# Side-chain substitutions in a nanobody against a bacterial phage-related protein

A serine flanked by histidines lay at the centre of the mostly helical site modelled on the target, a bacterial phage-related protein. To one side were several leucines and a basic rim of lysine and arginine.

Target sequence: MYEIVFYRDKRGREPVKEFLLRLLKERQEGSRERLHKISHHLSILHLHGTRAGENYIKHLEDRIWQLRPVGDCLLFASIIRGKFVLLHYFAKQNYRIPKREIERAKVRLADLQERIKDEPYWF

Starting nanobody (VHH) sequence: QLQLVESGGGLVQAGGSMRLSCAASGSIGTGLMGWHRQAPGKQRELVAAIMNNLSDSDDSVKGRFTISRDNTKNTVYLQMNSLKVEDTAVYYCARYEYLGGKPPTYWGQGTQVTVSS

All structures and binding outcomes here came from a model, and none was measured. Numbering is sequential along each chain and follows no antibody scheme.

In the starting design, the backbone of binder Leu32 in CDR1 hydrogen-bonded to that serine, target Ser39. CDR2 covered the leucines and reached target Arg27, while CDR3 lay against target His36 and His40. Each variant was built from the best design so far and compared with it.

## 1. Proline 103 to leucine

Binder Pro103 in CDR3, which had no steady contact with the target, became leucine. Computed binding went up, and the substitution was carried forward. Leu103 packed against target Glu33 and His36, probably because its longer side chain could reach a helix surface that the proline ring could not.

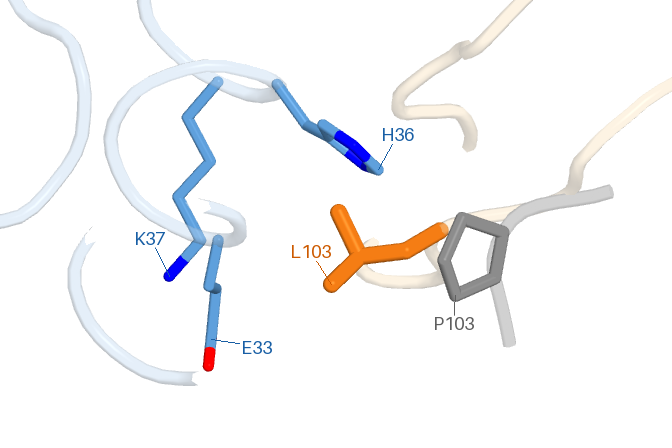
Proline 103 to leucine, with the old side chain in gray, the new one in orange, and target Glu33, His36 and Lys37 in blue. The close-ups each come from a single predicted structure, whose polar contacts are dashed; the text goes by what most predictions agree on, which may be fewer bonds.

## 2. Asparagine 53 to aspartate

Aspartate replaced binder Asn53, a CDR2 residue that only grazed target Phe6. The predicted loss was large, and asparagine stayed. Asp53 made no lasting contact, and binder Leu32 lost its packing against target His36. A charge beside this hydrophobic patch may have been costly, although the contacts hardly explain so large an effect.

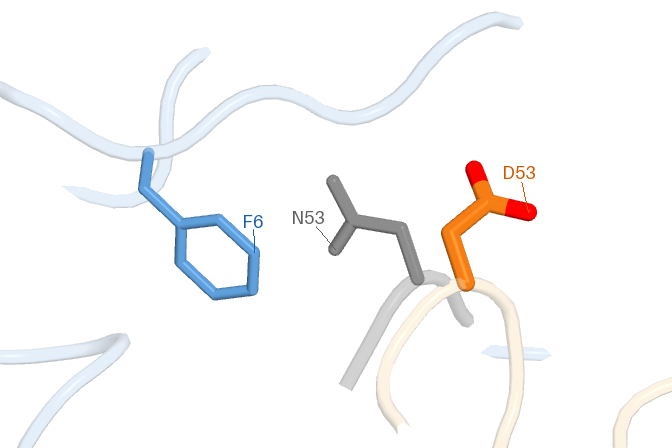
Asparagine 53 to aspartate, near target Phe6.

## 3. Methionine 51 to tryptophan, serine 57 to glutamine, aspartate 58 to serine

In the binder's CDR2, Met51 had rested on target Leu20, Leu35 and Ser39, while Ser57 brushed target Arg27 and Asp58 formed a salt bridge with it. Replacing all three sent computed binding far down, and the variant was dropped. It could not be placed reliably on the target. Tryptophan's bulk and the missing charge were both plausible causes.

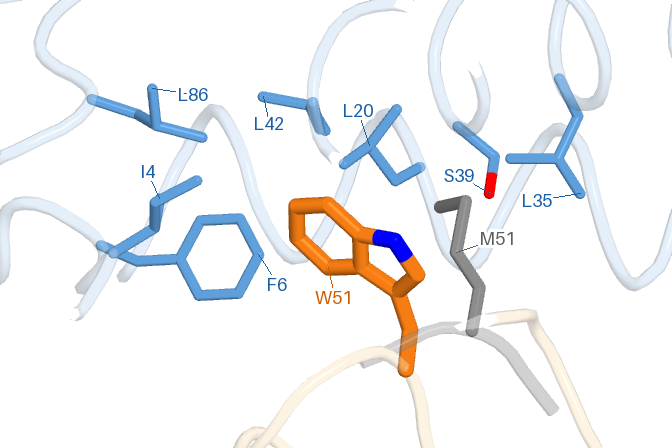
Methionine 51 to tryptophan, among target Leu20, Leu35, Ser39 and Leu42.

## 4. Tyrosine 98 to tryptophan

Binder Tyr98 in CDR3 had packed against target His36, Lys37 and His40, with its backbone hydrogen-bonded to His40. With tryptophan there, the modelled interface deteriorated sharply, so tyrosine was retained. Trp98 still met His36 and Lys37 but lost both interactions with His40, suggesting that the larger ring sat less well on the helix.

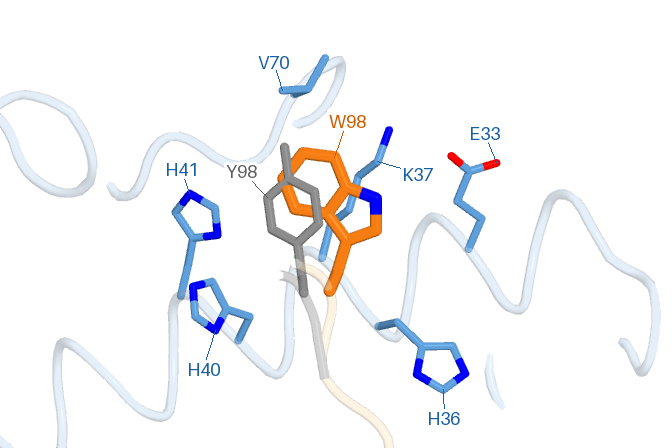
Tyrosine 98 to tryptophan, beside target His36, Lys37 and His40.

## 5. Tyrosine 96 to methionine, tyrosine 98 to alanine, leucine 103 to tyrosine

All three of these binder residues had touched target His36, with Tyr98 also reaching Lys37 and His40, and Leu103 reaching Glu33. The combination brought a large predicted loss and was discarded. No dependable binding mode emerged. Removing two rings from the helix face probably undermined CDR3, but the individual effects could not be separated.

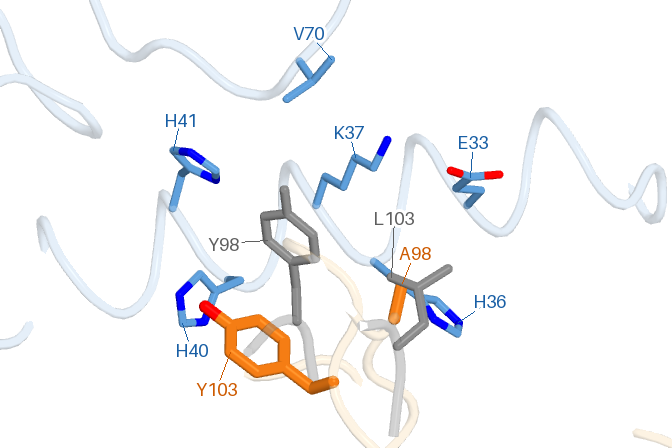
Tyrosine 98 to alanine and leucine 103 to tyrosine, overlaid on the earlier pose near target Glu33, His36 and His40.

## 6. Tyrosine 98 to leucine

Leucine alone replaced binder Tyr98, the partner of target His36, Lys37 and His40. Computed binding fell steeply, and the substitution was set aside. The nanobody's position became uncertain. Taken with the tryptophan result, this suggested that hydrophobicity was not enough and that tyrosine's shape or hydroxyl mattered.

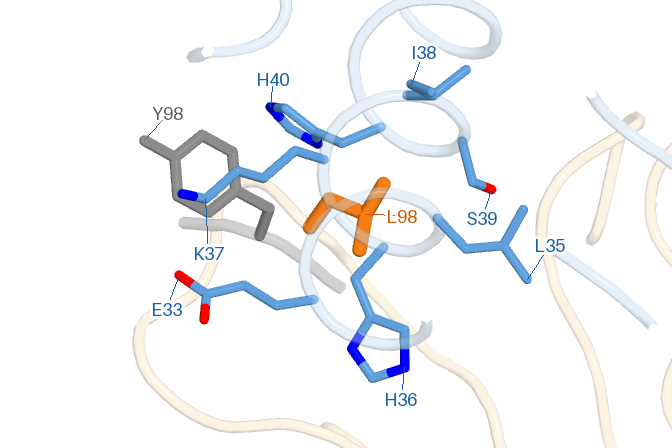
Tyrosine 98 to leucine, overlaid on the earlier pose beside target His36, Lys37 and His40.

## 7. Methionine 51 to phenylalanine, leucine 103 to proline, proline 104 to valine

Binder Met51 had contacted target Leu20, Leu35 and Ser39, and binder Leu103 had contacted Glu33 and His36; neighbouring Pro104 had no stable partner. The modelled interface deteriorated, and none of the three was kept. Phe51 met target Ser39 and Leu42 but left Leu20 and Leu35, Pro103 only skimmed the helix, and Val104 remained unengaged. Poorer packing in either loop could account for the loss.

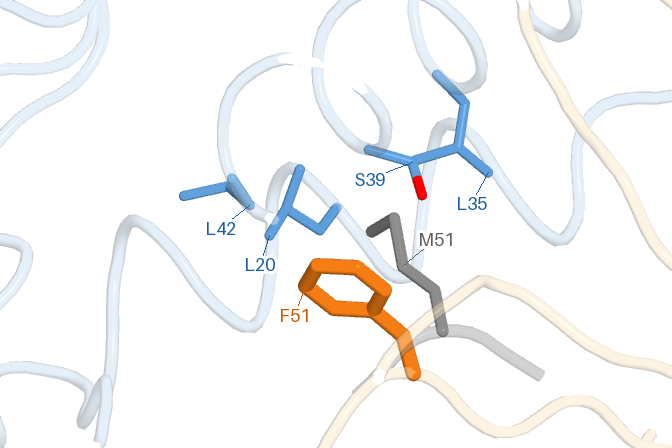
Methionine 51 to phenylalanine, with target Leu20, Leu35, Ser39 and Leu42.

## 8. Glycine 29 to valine

Binder Gly29 in CDR1, in faint contact with target His46, became valine. The result was a predicted loss, and glycine remained. Val29 did pack against His46, so the contacts do not explain the outcome. A side chain branched so near the backbone may have strained the loop.

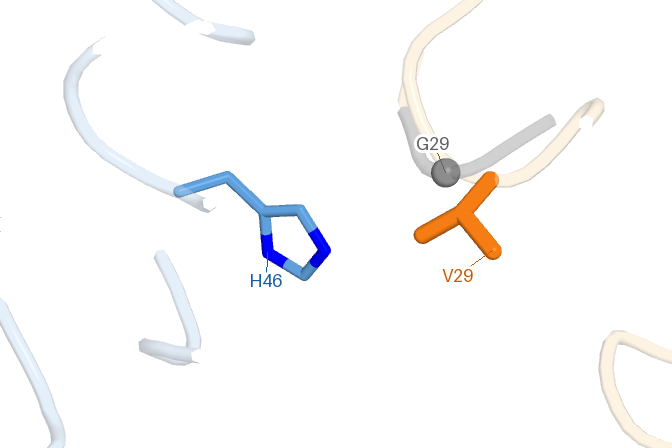
Glycine 29 to valine, next to target His46.

## 9. Threonine 30 to valine, leucine 32 to proline, leucine 99 to asparagine

Binder Thr30 had leaned on target His46, and binder Leu99 had lightly touched His40. Binder Leu32 had packed against Leu35 and His36 while bonding to Ser39 through its backbone. Computed binding went down heavily, and the set was rejected. The model found no convincing placement. Proline lacks an amide hydrogen and restricts the backbone, making it a likely but unisolated cause.

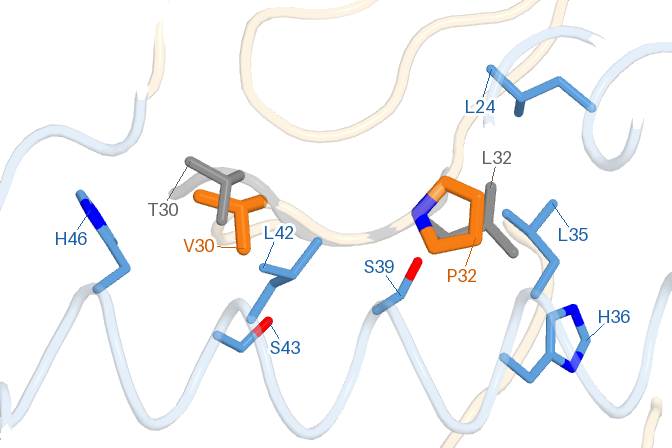
Leucine 32 to proline and threonine 30 to valine, near target Leu35, His36, Ser39 and His46.

## 10. Aspartate 58 to serine

Binder Asp58, the salt-bridge partner of target Arg27, was changed to serine on its own. A large predicted loss followed, and aspartate was kept. The complex had no well-defined arrangement, suggesting that the charge pair helped anchor this edge. This substitution could therefore have been enough to cause the loss in variant 3.

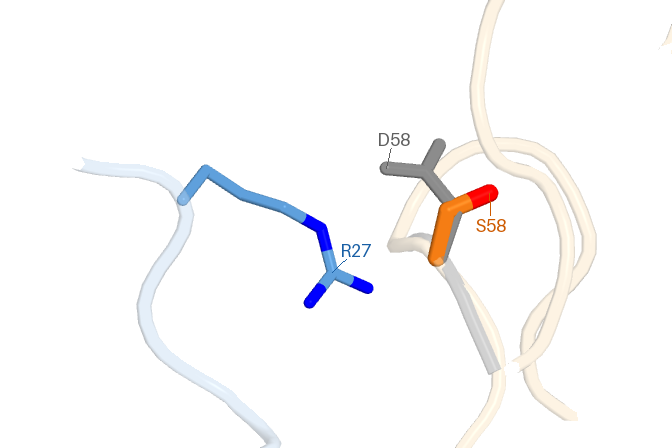
Aspartate 58 to serine, overlaid on the earlier pose beside target Arg27.

## 11. Glycine 29 to valine, serine 55 to threonine, leucine 103 to proline

Binder Gly29 had grazed target His46, and binder Ser55 had grazed Leu21 and Leu24, whereas binder Leu103 packed against Glu33 and His36. The modelled interface deteriorated severely, and the variant was abandoned. Its placement was too uncertain to assign contacts. It combined an unfavourable valine with reversal of the leucine gain, and those costs may have accumulated.

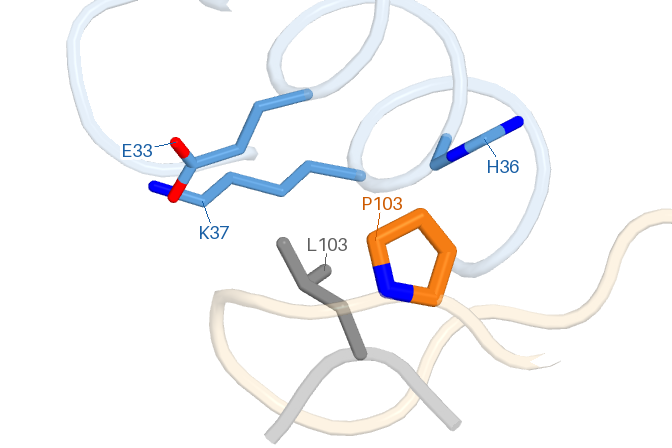
Leucine 103 to proline, near target Glu33, His36 and Lys37.

## 12. Leucine 32 to histidine

Histidine replaced binder Leu32, which had lain against target Leu35 and His36 with a backbone hydrogen bond to Ser39. Computed binding dropped sharply, so leucine stayed. No trustworthy pose was obtained. A polar ring was probably a poor match for this central position against a target leucine.

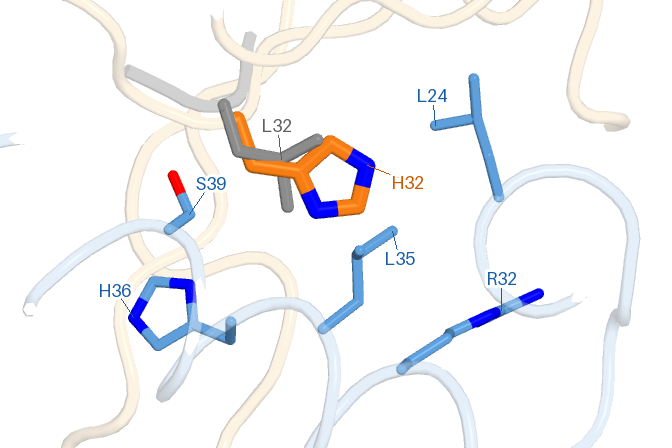
Leucine 32 to histidine, among target Leu35, His36 and Ser39.

## 13. Glutamate 97 to histidine

Binder Glu97 in CDR3 had only marginal contact with target His36 and His40. Changing it to histidine gave a large predicted loss and was not pursued. The model could not settle on a binding mode. The sparse original contacts do not explain this, though an acid may suit the histidine-rich surface or support the loop's shape.

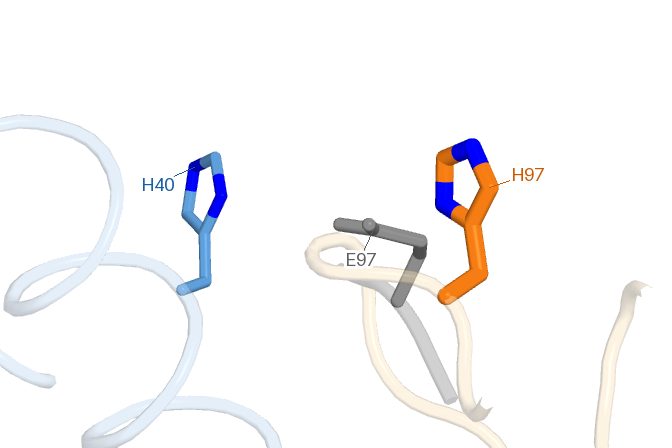
Glutamate 97 to histidine, near target His40.

## 14. Glycine 31 to alanine, leucine 32 to valine, serine 55 to threonine

Binder Gly31 had brushed target Ser39 and Ser43, and binder Ser55 had brushed Leu21 and Leu24. Binder Leu32 had engaged Leu35, His36 and Ser39. Computed binding went down, leaving the best design so far unchanged.

Val32 kept the packing but lost the backbone bond to target Ser39, while Ala31 and Thr55 made only light contact. Binder Thr30 gained hydrogen bonds to Ser39 and Ser43, and binder Met51 lost Leu20. The new bonds apparently did not offset the losses.

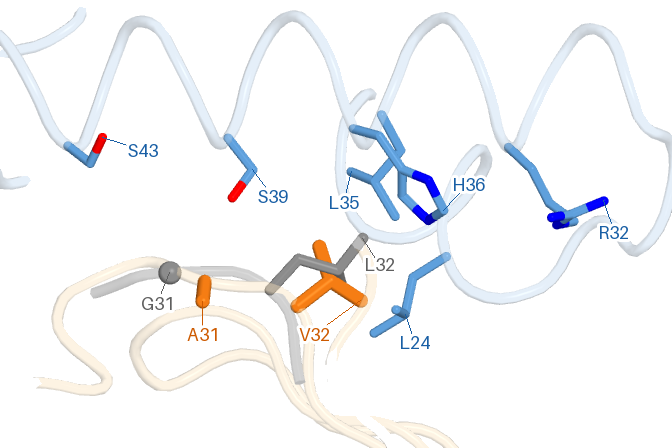
Leucine 32 to valine and glycine 31 to alanine, with target Leu35, His36, Ser39 and Ser43.

## 15. Asparagine 52 to phenylalanine

Binder Asn52 in CDR2, which scarcely reached target Ile4 and Phe6, became phenylalanine. The modelled interface improved, and Phe52 joined Leu103 in the best design so far. The ring packed against Ile4, probably suiting this hydrophobic strand better than an amide. Elsewhere, binder Asp56 gained a salt bridge to target Lys25, although the like-charged binder Lys62 also came near that lysine.

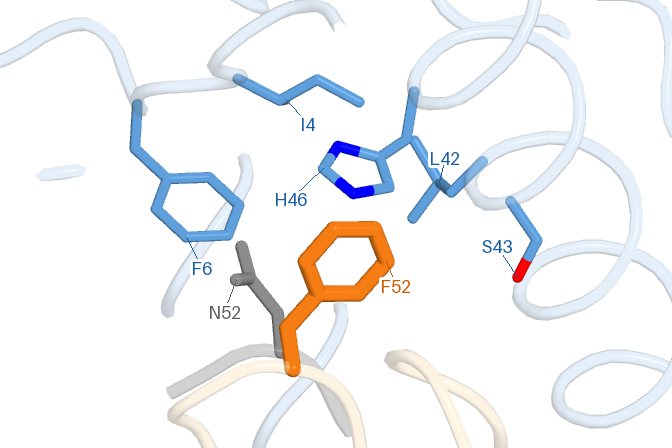
Asparagine 52 to phenylalanine, beside target Ile4, Phe6 and Leu42.

## 16. Serine 57 to tyrosine

Tyrosine replaced binder Ser57, which at this stage had no consistent target contact. There was a predicted loss, and the variant was not adopted. Tyr57 only skimmed target Arg27, and the salt bridge from binder Asp56 to target Lys25 disappeared. The ring seemingly disturbed its neighbour while adding little.

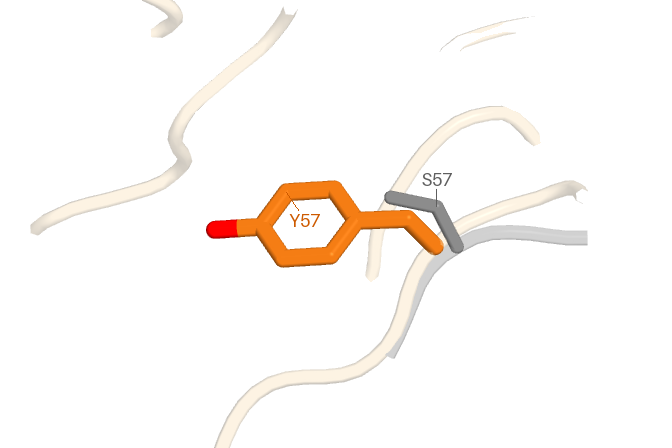
Serine 57 to tyrosine, with no target residue near enough to be drawn.

## 17. Glycine 29 to glutamine, serine 57 to tyrosine, glutamate 97 to aspartate

Binder Gly29 and Ser57 had no steady partners, and binder Glu97 just reached target His36. Computed binding went up markedly, and all three substitutions were carried forward.

Gln29 packed against target Glu3 and His46 and hydrogen-bonded to the backbone of Ile4. The Tyr57 backbone bonded to target Arg27, while Asp97 bonded to target His40 and, through its backbone, to His36. Binder Ser27 and Thr30 also gained contacts, whereas binder Leu46 lost target Arg27 and binder Met51 lost Leu20 and Leu35.

New hydrogen bonds across all three loops probably outweighed the lost packing. No single substitution could be credited, and Tyr57 alone had been unfavourable.

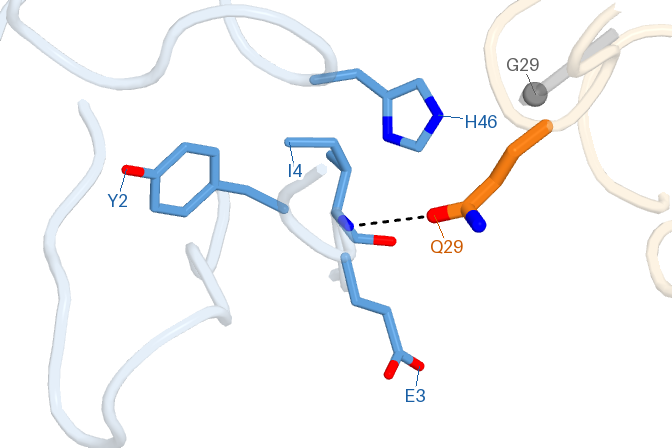
Glycine 29 to glutamine, with the old binder overlaid on the new pose near target Glu3, Ile4 and His46.

## 18. Phenylalanine 52 to leucine, leucine 54 to valine, tyrosine 98 to tryptophan

Binder Phe52 had covered target Ile4, Phe6, Leu20 and Leu42, and binder Leu54 had covered Lys17, Leu20 and Leu21. Binder Tyr98 had spanned His36, Lys37, His40, His41 and Val70. The modelled interface deteriorated, and the substitutions were dropped.

Leu52 retained only Phe6, Val54 added Phe6, and Trp98 lost Val70 but kept the backbone bond to His40. Binder Gln29 exchanged its hydrogen bond to target Ile4 for one to His46, and binder Asn53 lost its bond to Lys17. Reduced coverage of the hydrophobic patch and a poorer fit for tryptophan may both have contributed.

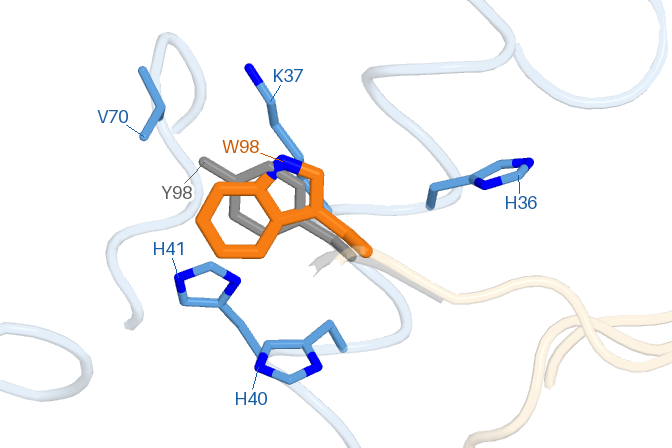
Tyrosine 98 to tryptophan, with target His36, Lys37, His40, His41 and Val70.

## The resulting design and what the target favours

Variant 17 was the best overall, with a large predicted gain over the start. It carried glycine 29 to glutamine, asparagine 52 to phenylalanine, serine 57 to tyrosine, glutamate 97 to aspartate and proline 103 to leucine.

Final nanobody sequence: QLQLVESGGGLVQAGGSMRLSCAASGSIQTGLMGWHRQAPGKQRELVAAIMFNLSDYDDSVKGRFTISRDNTKNTVYLQMNSLKVEDTAVYYCARYDYLGGKLPTYWGQGTQVTVSS

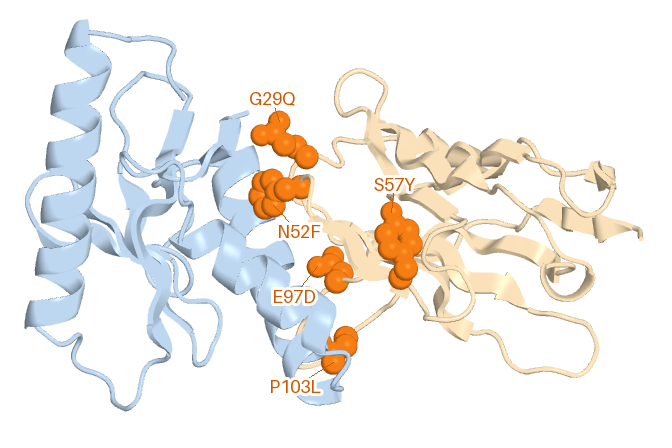
The whole final complex, with the target in pale blue, the binder in pale orange and the side chains changed from the start as orange spheres.

Along the target's histidine-rich helix, the predictions favoured binder Leu32 with its backbone bond to Ser39, Tyr98 against His36 and His40, and Leu103 over Glu33 and His36. The hydrophobic patch around target Ile4, Phe6 and Leu20 suited phenylalanine at binder position 52, with Leu54 alongside. Glutamine at 29 and aspartate at 97 supplied hydrogen bonds, though they were tested only together with Tyr57. The basic rim favoured acidic partners: binder Asp58 paired with target Arg27 early on, and Asp56 and Asp59 did so in the final model.

The predictions argued against removing the acid at binder position 58 or adding one at 53, and against histidine at 32 or 97, valine at 29, and leucine or tryptophan at 98. Aromatic replacements for binder Met51 appeared only in losing combinations. Overall, they favoured closely fitting hydrophobic side chains over the helix and strand, with hydrogen-bonding and acidic groups around them.